# Reading a minibinder's interface with CapF

The target is a bacterial protein containing the C-terminal domain of the capsular polysaccharide assembling protein CapF.

Target sequence: MGKVRRLAIGEKAWTDARGWVLNPLPLAGLEGKPLGNFHVASMQPGAIRGNHAHGSAAEWLLFCGGPAALIAGEEEILVSGTEPELFEIPPGLPHAIVNRSDREIFVVVFYEEKELQTAPAKLL

The site spans largely nonpolar strand residues, including F38, V40, C64 and F106, a short helix carrying P24 and L25, and a loop containing D16 and R18. The binder has 64 residues and three helices.

Starting binder: MTRTLREFFAGQPFSVSDEEADEILRRLGLPPATEGLYTDEQLLNVAVGAALRRQHEARRRAAS

Structure prediction before any mutation:
């Protein structure tokens, strides 16, 4: 069973004063590979997403905001939200996310398959 | 495969207006939303840009 990985984003992704240009695919090692699908979770204060595992596919989560938390397997990872943070969820690892801030945040979720197999796994 | 912004975001809870997208598209060197066809990677970059811009603006308002 793999563990969640925090992936380095690098300072140059933010050198533009407006900070809007960040391509997460190379950071995930997916440059030049077909993207299967993605979606954006819009999370109100206190919202919880996930509480599941994906059987055969890795999933990447780019947190745009915080404070938040990623619960993955037996780990709790705190997301400050001062900068975007990117995580890789290995296949089969139960995970959930929660917005612990008083504002709406966004989590961009992407993966290589067109659809994810999903089974419940209550963590929160 | 390529799609318009409207085709991709149709029916999704998260959406990006043409005005919001055009700022991001210009910085990416891509055609404006009304004329462009985009790959899935380009659409992902627009979505990421919009999410980050909204977070940046929210932080600036909280700090003022």
């Amino acid at each position: 069973m793999g563990k969640v990985r925090r992936l380095a984003i690098g300072e140059k992704a933010w050198t533009d004063a407006r900070g809007w240009v960040l391509n997460p695919l190379p950071l995930a090692g997916l440059e030049g590979k077909p993207l299967g699908n993605f979606h954006v979770a819009s999370m109100q204060p206190g919202a919880i997403r996930g509480n599941h595992a994906h059987g055969s596919a890795a999933e990447w989560l780019l947190f745009c905001g915080g404070p938040a938390a990623l619960i993955a397997g037996e780990e709790e990872i705190l997301v400050s939200g001062t900068e975007p943070e990117l995580f890789e969820i290995p296949p089969g690892l139960p995970h959930a996310i929660v917005n612990r801030s008083d504002r709406e945040i966004f989590v961009v979720v992407f993966y290589e398959e067109k659809e994810l197999q999903t089974a419940p796994a209550k963590l929160l | 495969m390529t799609r318009t912004l409207r085709e991709f975001f149709a029916g999704q809870p998260f959406s990006v207006s043409d005005e919001e997208a055009d700022e991001i598209l210009r910085r990416l060197g891509l055609p404006p939303a009304t004329e462009g066809l985009y790959t899935d990677e380009q659409l992902l970059n627009v979505a990421v840009g919009a999410a980050l811009r909204r977070q940046h603006e929210a932080r600036r308002r909280a700090a003022s």

Every structure and binding outcome here is a computer prediction, not an assay measurement. Each candidate makes swaps in the working design, the best binder so far, and is compared with it.

## E23Q, R27L and A51I

Problem: Do these swaps affect binding?

Solution: They seem to: predicted binding weakens. In helix 2, L27 gives up arginine's salt bridge to target D16 for contact with V21, and Q23 makes no lasting contact. In helix 3, I51 keeps alanine's target partners, C64 and F106. No single swap can be blamed, and none is kept.

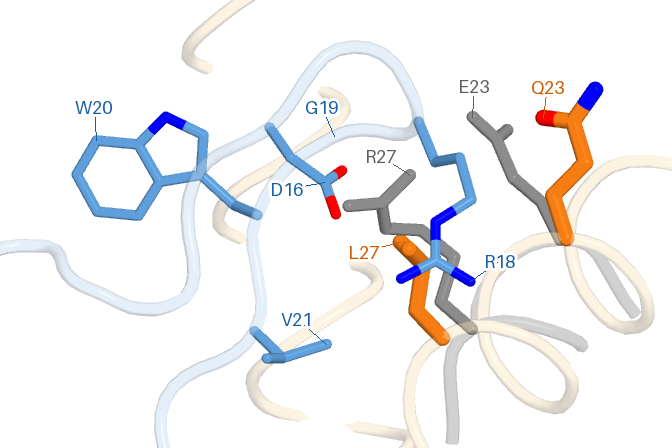
R27L and E23Q near target D16, R18 and V21, with old side chains gray, new ones orange and target residues blue. Only one of the repeated predictions is pictured each time, with dashes for its possible hydrogen bonds; some don't hold up in repeat predictions, and the text doesn't count them.

## F14Y, R27K and L52Y

Problem: True or false: these swaps strengthen binding.

Solution: False; predicted binding gets far weaker, with no reliable placement of the binder. Previously, binder loop residue F14 lay against target V40 and F106, and binder L52 against target W14, L22, C64 and P84. Tyrosine's hydroxyl may suit these nonpolar surroundings poorly, but the cause is unresolved.

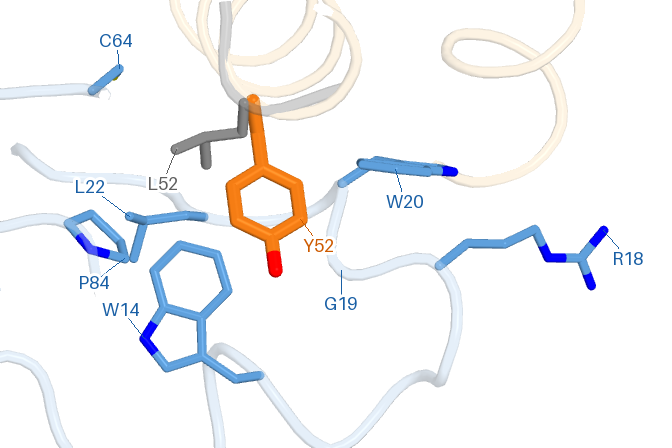
L52Y, overlaid on the earlier pose, near target W14, L22, C64 and P84.

## D40N

Problem: Does D40N impair binding?

Solution: No; predicted binding is left intact. Aspartate in helix 3 rests on target L35, while asparagine only grazes L35, G36 and F38. The charge appears dispensable, but without a gain the working design stays.

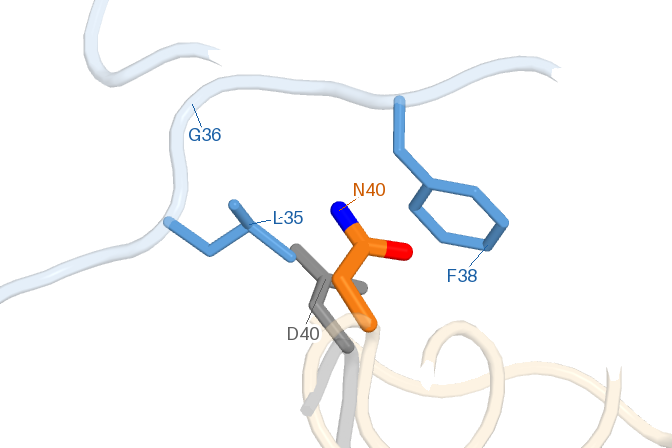
D40N near target L35, G36 and F38.

## F14Y, L44V and R53L

Problem: Do these swaps weaken the interaction?

Solution: Yes, the predicted interaction weakens greatly, and no dependable pose emerges. In helix 3, L44 had nestled among target P24, L25, L35 and F38, and R53 had touched target W20. Valine may be too short for that pocket, though F14Y or R53L could also be responsible.

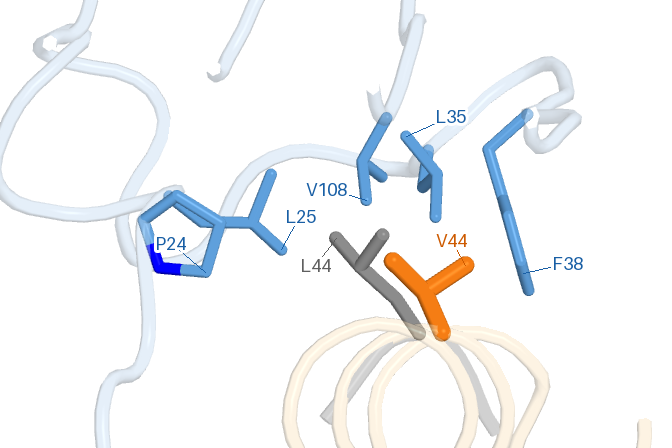
L44V, overlaid on the earlier pose, near target P24, L25, L35 and F38.

## R27K, L43M and A47E

Problem: If I introduce these swaps, does binding go down?

Solution: Yes, predicted binding drops sharply, and the binder's placement is uncertain. Binder L43 and A47 both contacted target F38. Glutamate would put a charge against that ring, a plausible cost that this combination cannot isolate.

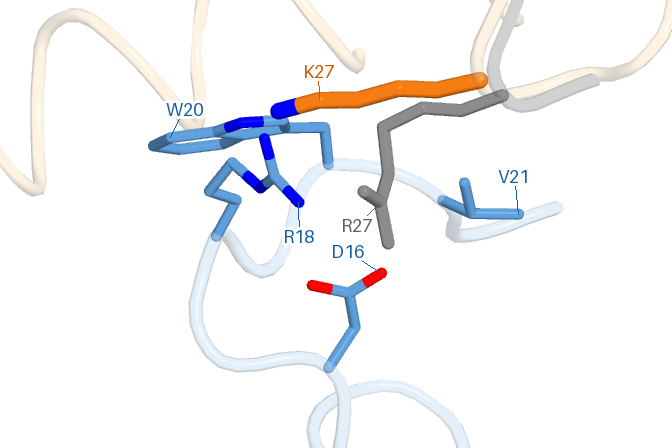
R27K, overlaid on the earlier pose, near target D16 and R18.

## Q55E

Problem: What's the binding verdict on Q55E?

Solution: Indifferent: no real predicted change. In helix 3, glutamate still touches target C64 and G65, but loses glutamine's contact with F106 and hydrogen bond to the E104 backbone. Those seem expendable. Q55 stays.

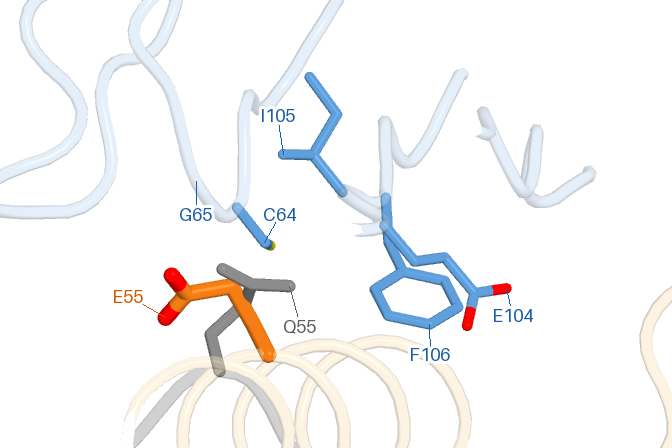
Q55E near target C64, G65, E104 and F106.

## R27K, A51L and Q55K

Problem: Do these swaps affect binding?

Solution: They seem to: modelled binding weakens. Binder K27 preserves the salt bridge to target D16, and L51 additionally reaches V40. Binder K55 leaves target C64 and F106, and hydrogen-bonds to the backbone of G81 instead of E104. Enlarging position 51 has again accompanied a loss, though never alone.

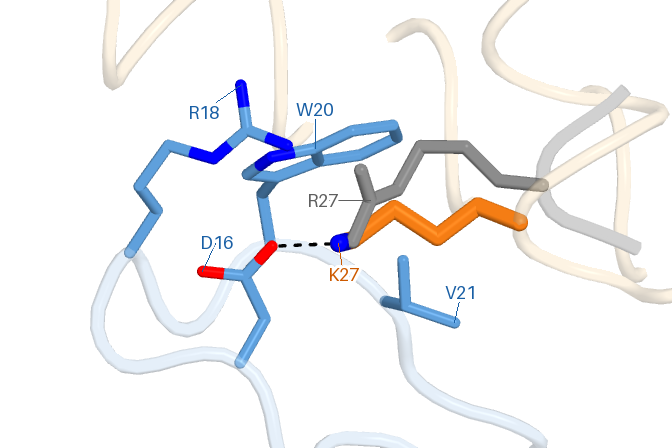
R27K near target D16, R18 and V21.

## D40P

Problem: True or false: D40P strengthens binding.

Solution: False; predicted binding is essentially unchanged. Proline only brushes target L35, where aspartate rested, and F38. Proline is often tolerated near the start of a helix, as here. It is not kept.

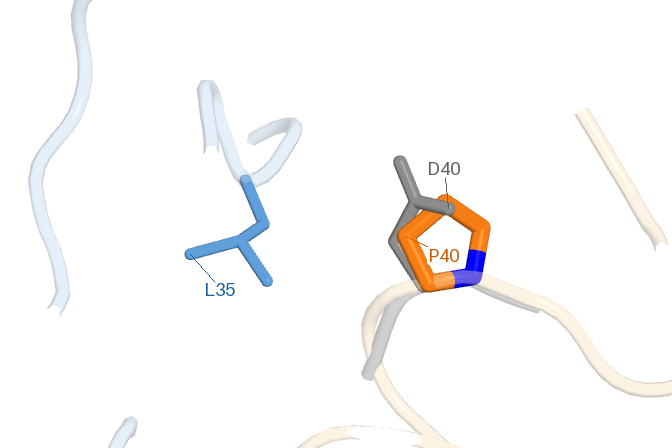
D40P beside target L35.

## E19A, R27E and D40N

Problem: Do these swaps impair binding?

Solution: No, they improve predicted binding, and all are carried forward. Binder R27 paired with target D16 while sitting near the like-charged R18; E27 reverses this, pairing with R18 while near D16. Binder N40 now hydrogen-bonds to the backbone of target L35 and G36. Position 19, in helix 2, makes no lasting contact either way. D40N alone was neutral, so the other swaps or the combination probably matter.

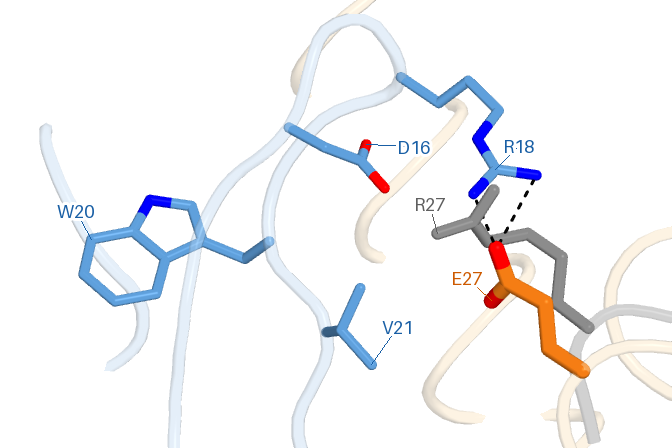
R27E near target D16 and R18.

## E35D

Problem: Does E35D weaken the interaction?

Solution: No, the predicted interaction tightens, and D35 joins the working design. Neither side chain at this binder loop position holds a target contact, so the effect is presumably indirect. Elsewhere, binder Q12 gains contact with target H39 and a hydrogen bond to the V40 backbone, while binder N40 and E41 lose hydrogen bonds to target G36 and L35.

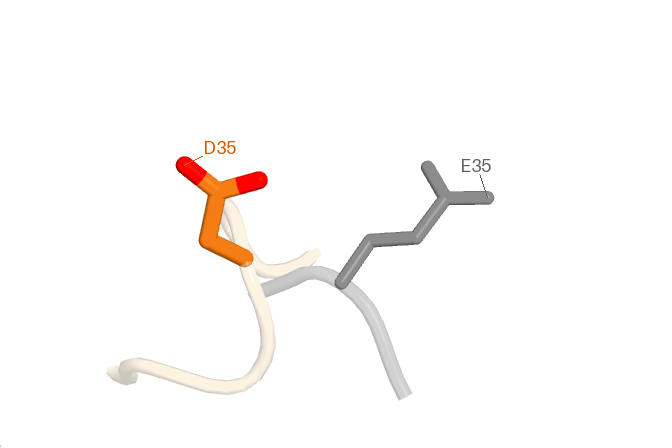
E35D, with the old binder overlaid on the new pose and no target residue close enough to draw.

## F8D

Problem: If I introduce F8D, does binding go down?

Solution: Yes, predicted binding falls steeply. Both side chains reach from helix 1 to target F38, but a small, charged aspartate is probably a poor substitute for an aromatic ring against that nonpolar surface.

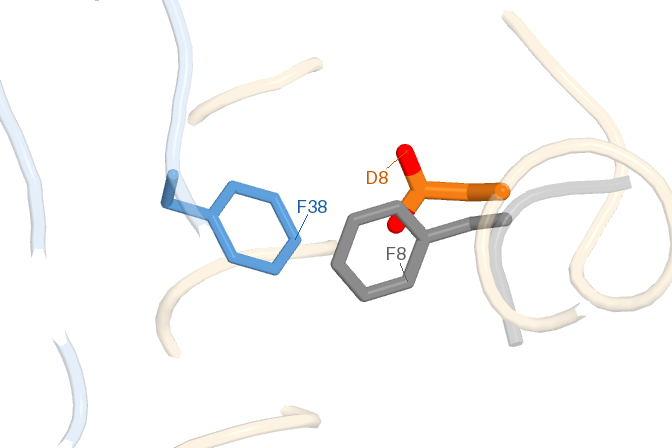
F8D beside target F38.

## R54N

Problem: What's the binding verdict on R54N?

Solution: Unfavorable: weaker predicted binding. In helix 3, arginine merely skims target F106, while asparagine sits against it, so this contact does not explain the loss. Asparagine's lower helix propensity might.

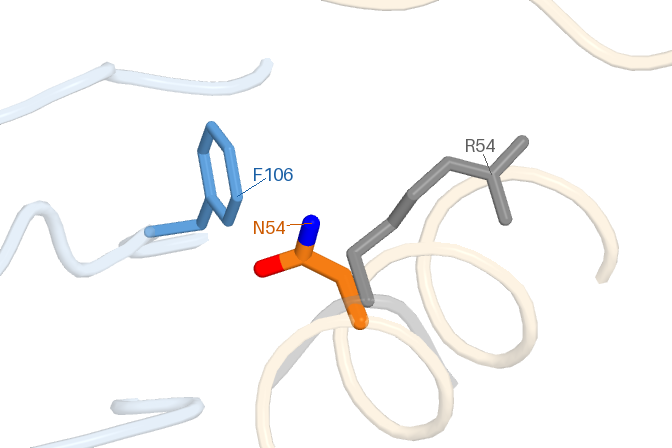
R54N beside target F106.

## A51S

Problem: Does A51S affect binding?

Solution: It doesn't appear to in the prediction. Serine keeps alanine's contacts with target C64 and F106, suggesting there is room for a small hydroxyl. A51 stays.

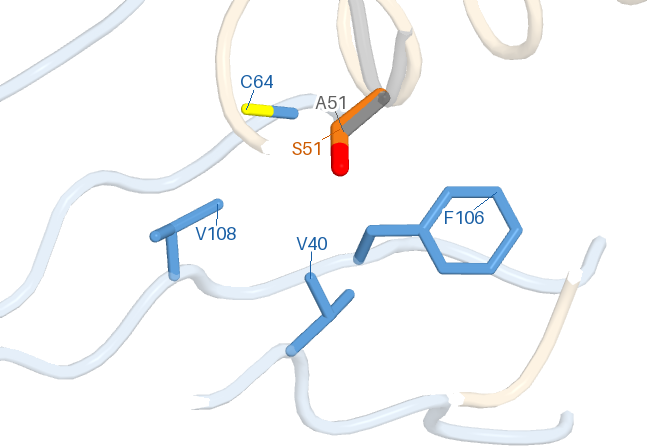
A51S near target V40, C64 and F106.

## H56N

Problem: True or false: H56N strengthens binding.

Solution: False; computed binding is about the same. Histidine in helix 3 lies along target A17, R18 and G19, hydrogen-bonding to the A17 backbone. Asparagine keeps that bond and adds one to the R18 backbone, so either polar side chain seems adequate. H56 stays.

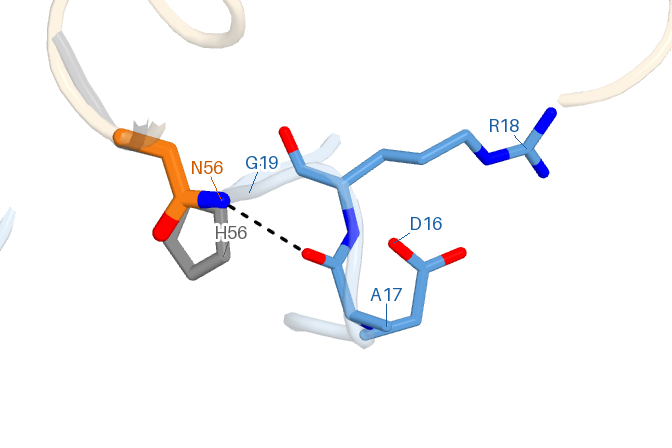
H56N near target A17, R18 and G19.

## R59M

Problem: Does R59M impair binding?

Solution: No; predicted binding is preserved. Late in helix 3, methionine cannot make arginine's hydrogen bond to the target G81 backbone, which apparently contributes little. The working design is unchanged.

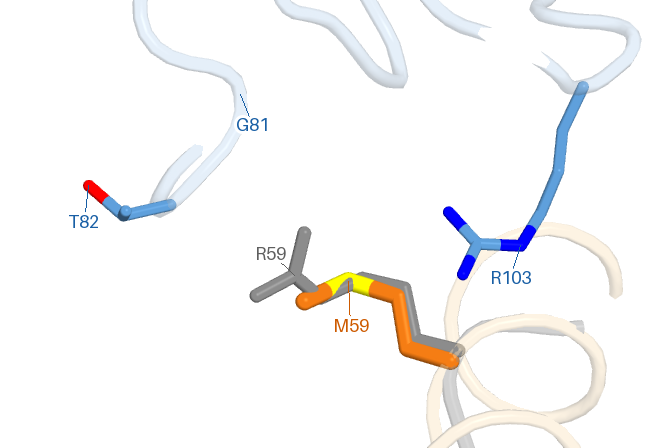
R59M near target G81, T82 and R103.

## F14H

Problem: Does F14H weaken the interaction?

Solution: Yes, the predicted interaction is much weaker. Histidine retains phenylalanine's contact with target F106 but loses V40. This spot seems to want a fully nonpolar ring, which also fits both candidates containing F14Y.

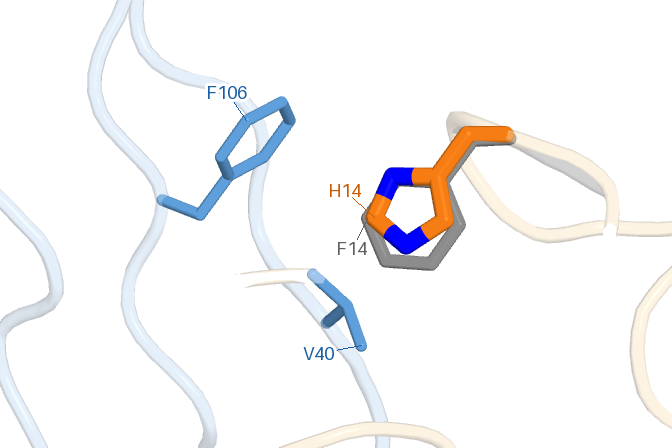
F14H near target V40 and F106.

## L44Q

Problem: If I introduce L44Q, does binding go down?

Solution: Yes, predicted binding drops a long way, and the binder shifts position. Leucine filled the pocket formed by target P24, L25, L35, F38 and F110; glutamine holds no lasting contact. Burying a polar amide there is probably too costly.

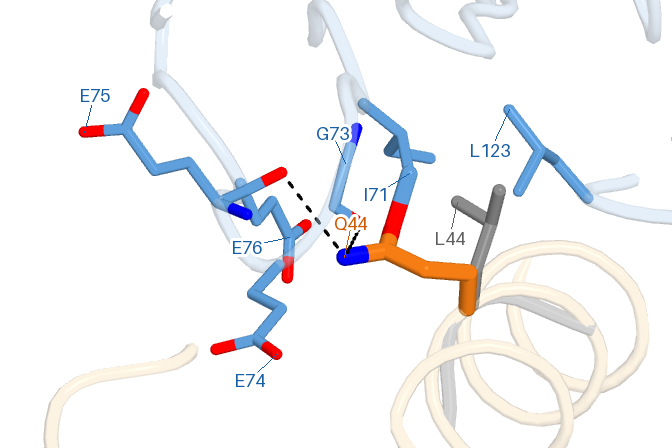
L44Q, with the old binder overlaid on the new pose, near target I71, E74, E75 and L123.

## E27R, E41I and L52F

Problem: What's the binding verdict on these swaps?

Solution: Unfavorable: far weaker predicted binding. Binder R27 returns from target R18 to D16 as its salt-bridge partner, I41 touches L25 as glutamate did, and F52 adds L62 to leucine's contacts. The charge reversal or crowding by the ring could be responsible; the contacts do not decide it.

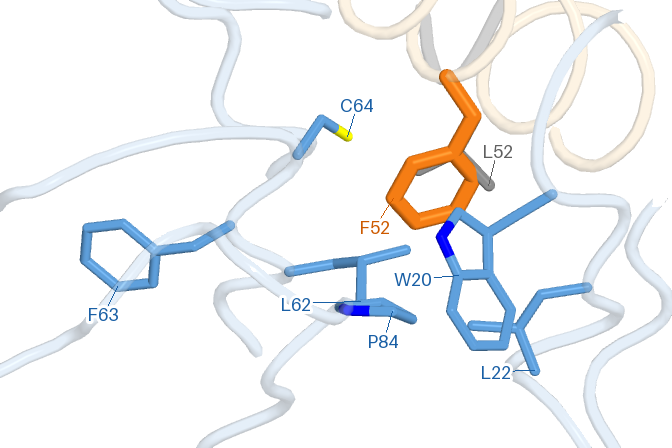
L52F near target W20, L22, L62, C64 and P84.

## The resulting design

The best design carries E19A, R27E, E35D and D40N. Its predicted binding is far better than the starting binder's, and its interface is modelled with confidence.

Final binder: MTRTLREFFAGQPFSVSDAEADEILRELGLPPATDGLYTNEQLLNVAVGAALRRQHEARRRAAS

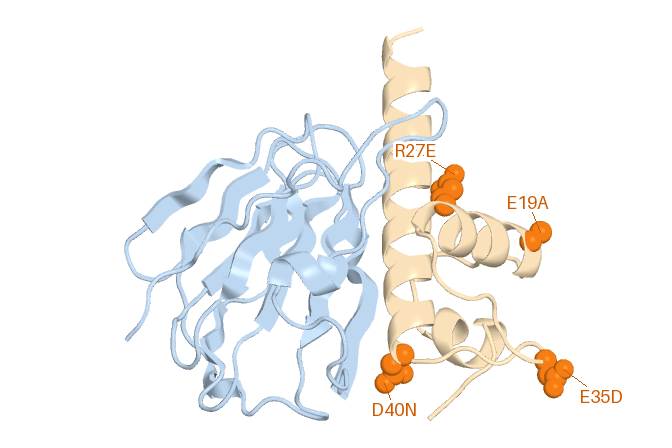
The final complex, with the target pale blue, the binder pale orange and side chains changed from the start as orange spheres.

## What this target wants

The predictions favor a nonpolar core: binder F8 against target F38, binder F14 against V40 and F106, and binder L44 in the pocket around P24, L25 and F38. A more polar replacement at any of these is very costly in the model. Binder V48, never swapped, and L52 extend this core toward target L62 and C64.

With less certainty, because the evidence involves combined swaps, the predictions favor glutamate at binder position 27 facing target R18, a small residue at 51 and no aromatic ring at 52. Single swaps favor aspartate over glutamate at 35 and arginine over asparagine at 54, for reasons the contacts leave open.

Binder positions 40, 55, 56 and 59 tolerate the single swaps tried. The predictions favor making changes at such positions, and avoiding charge or added polarity at 8, 14 and 44.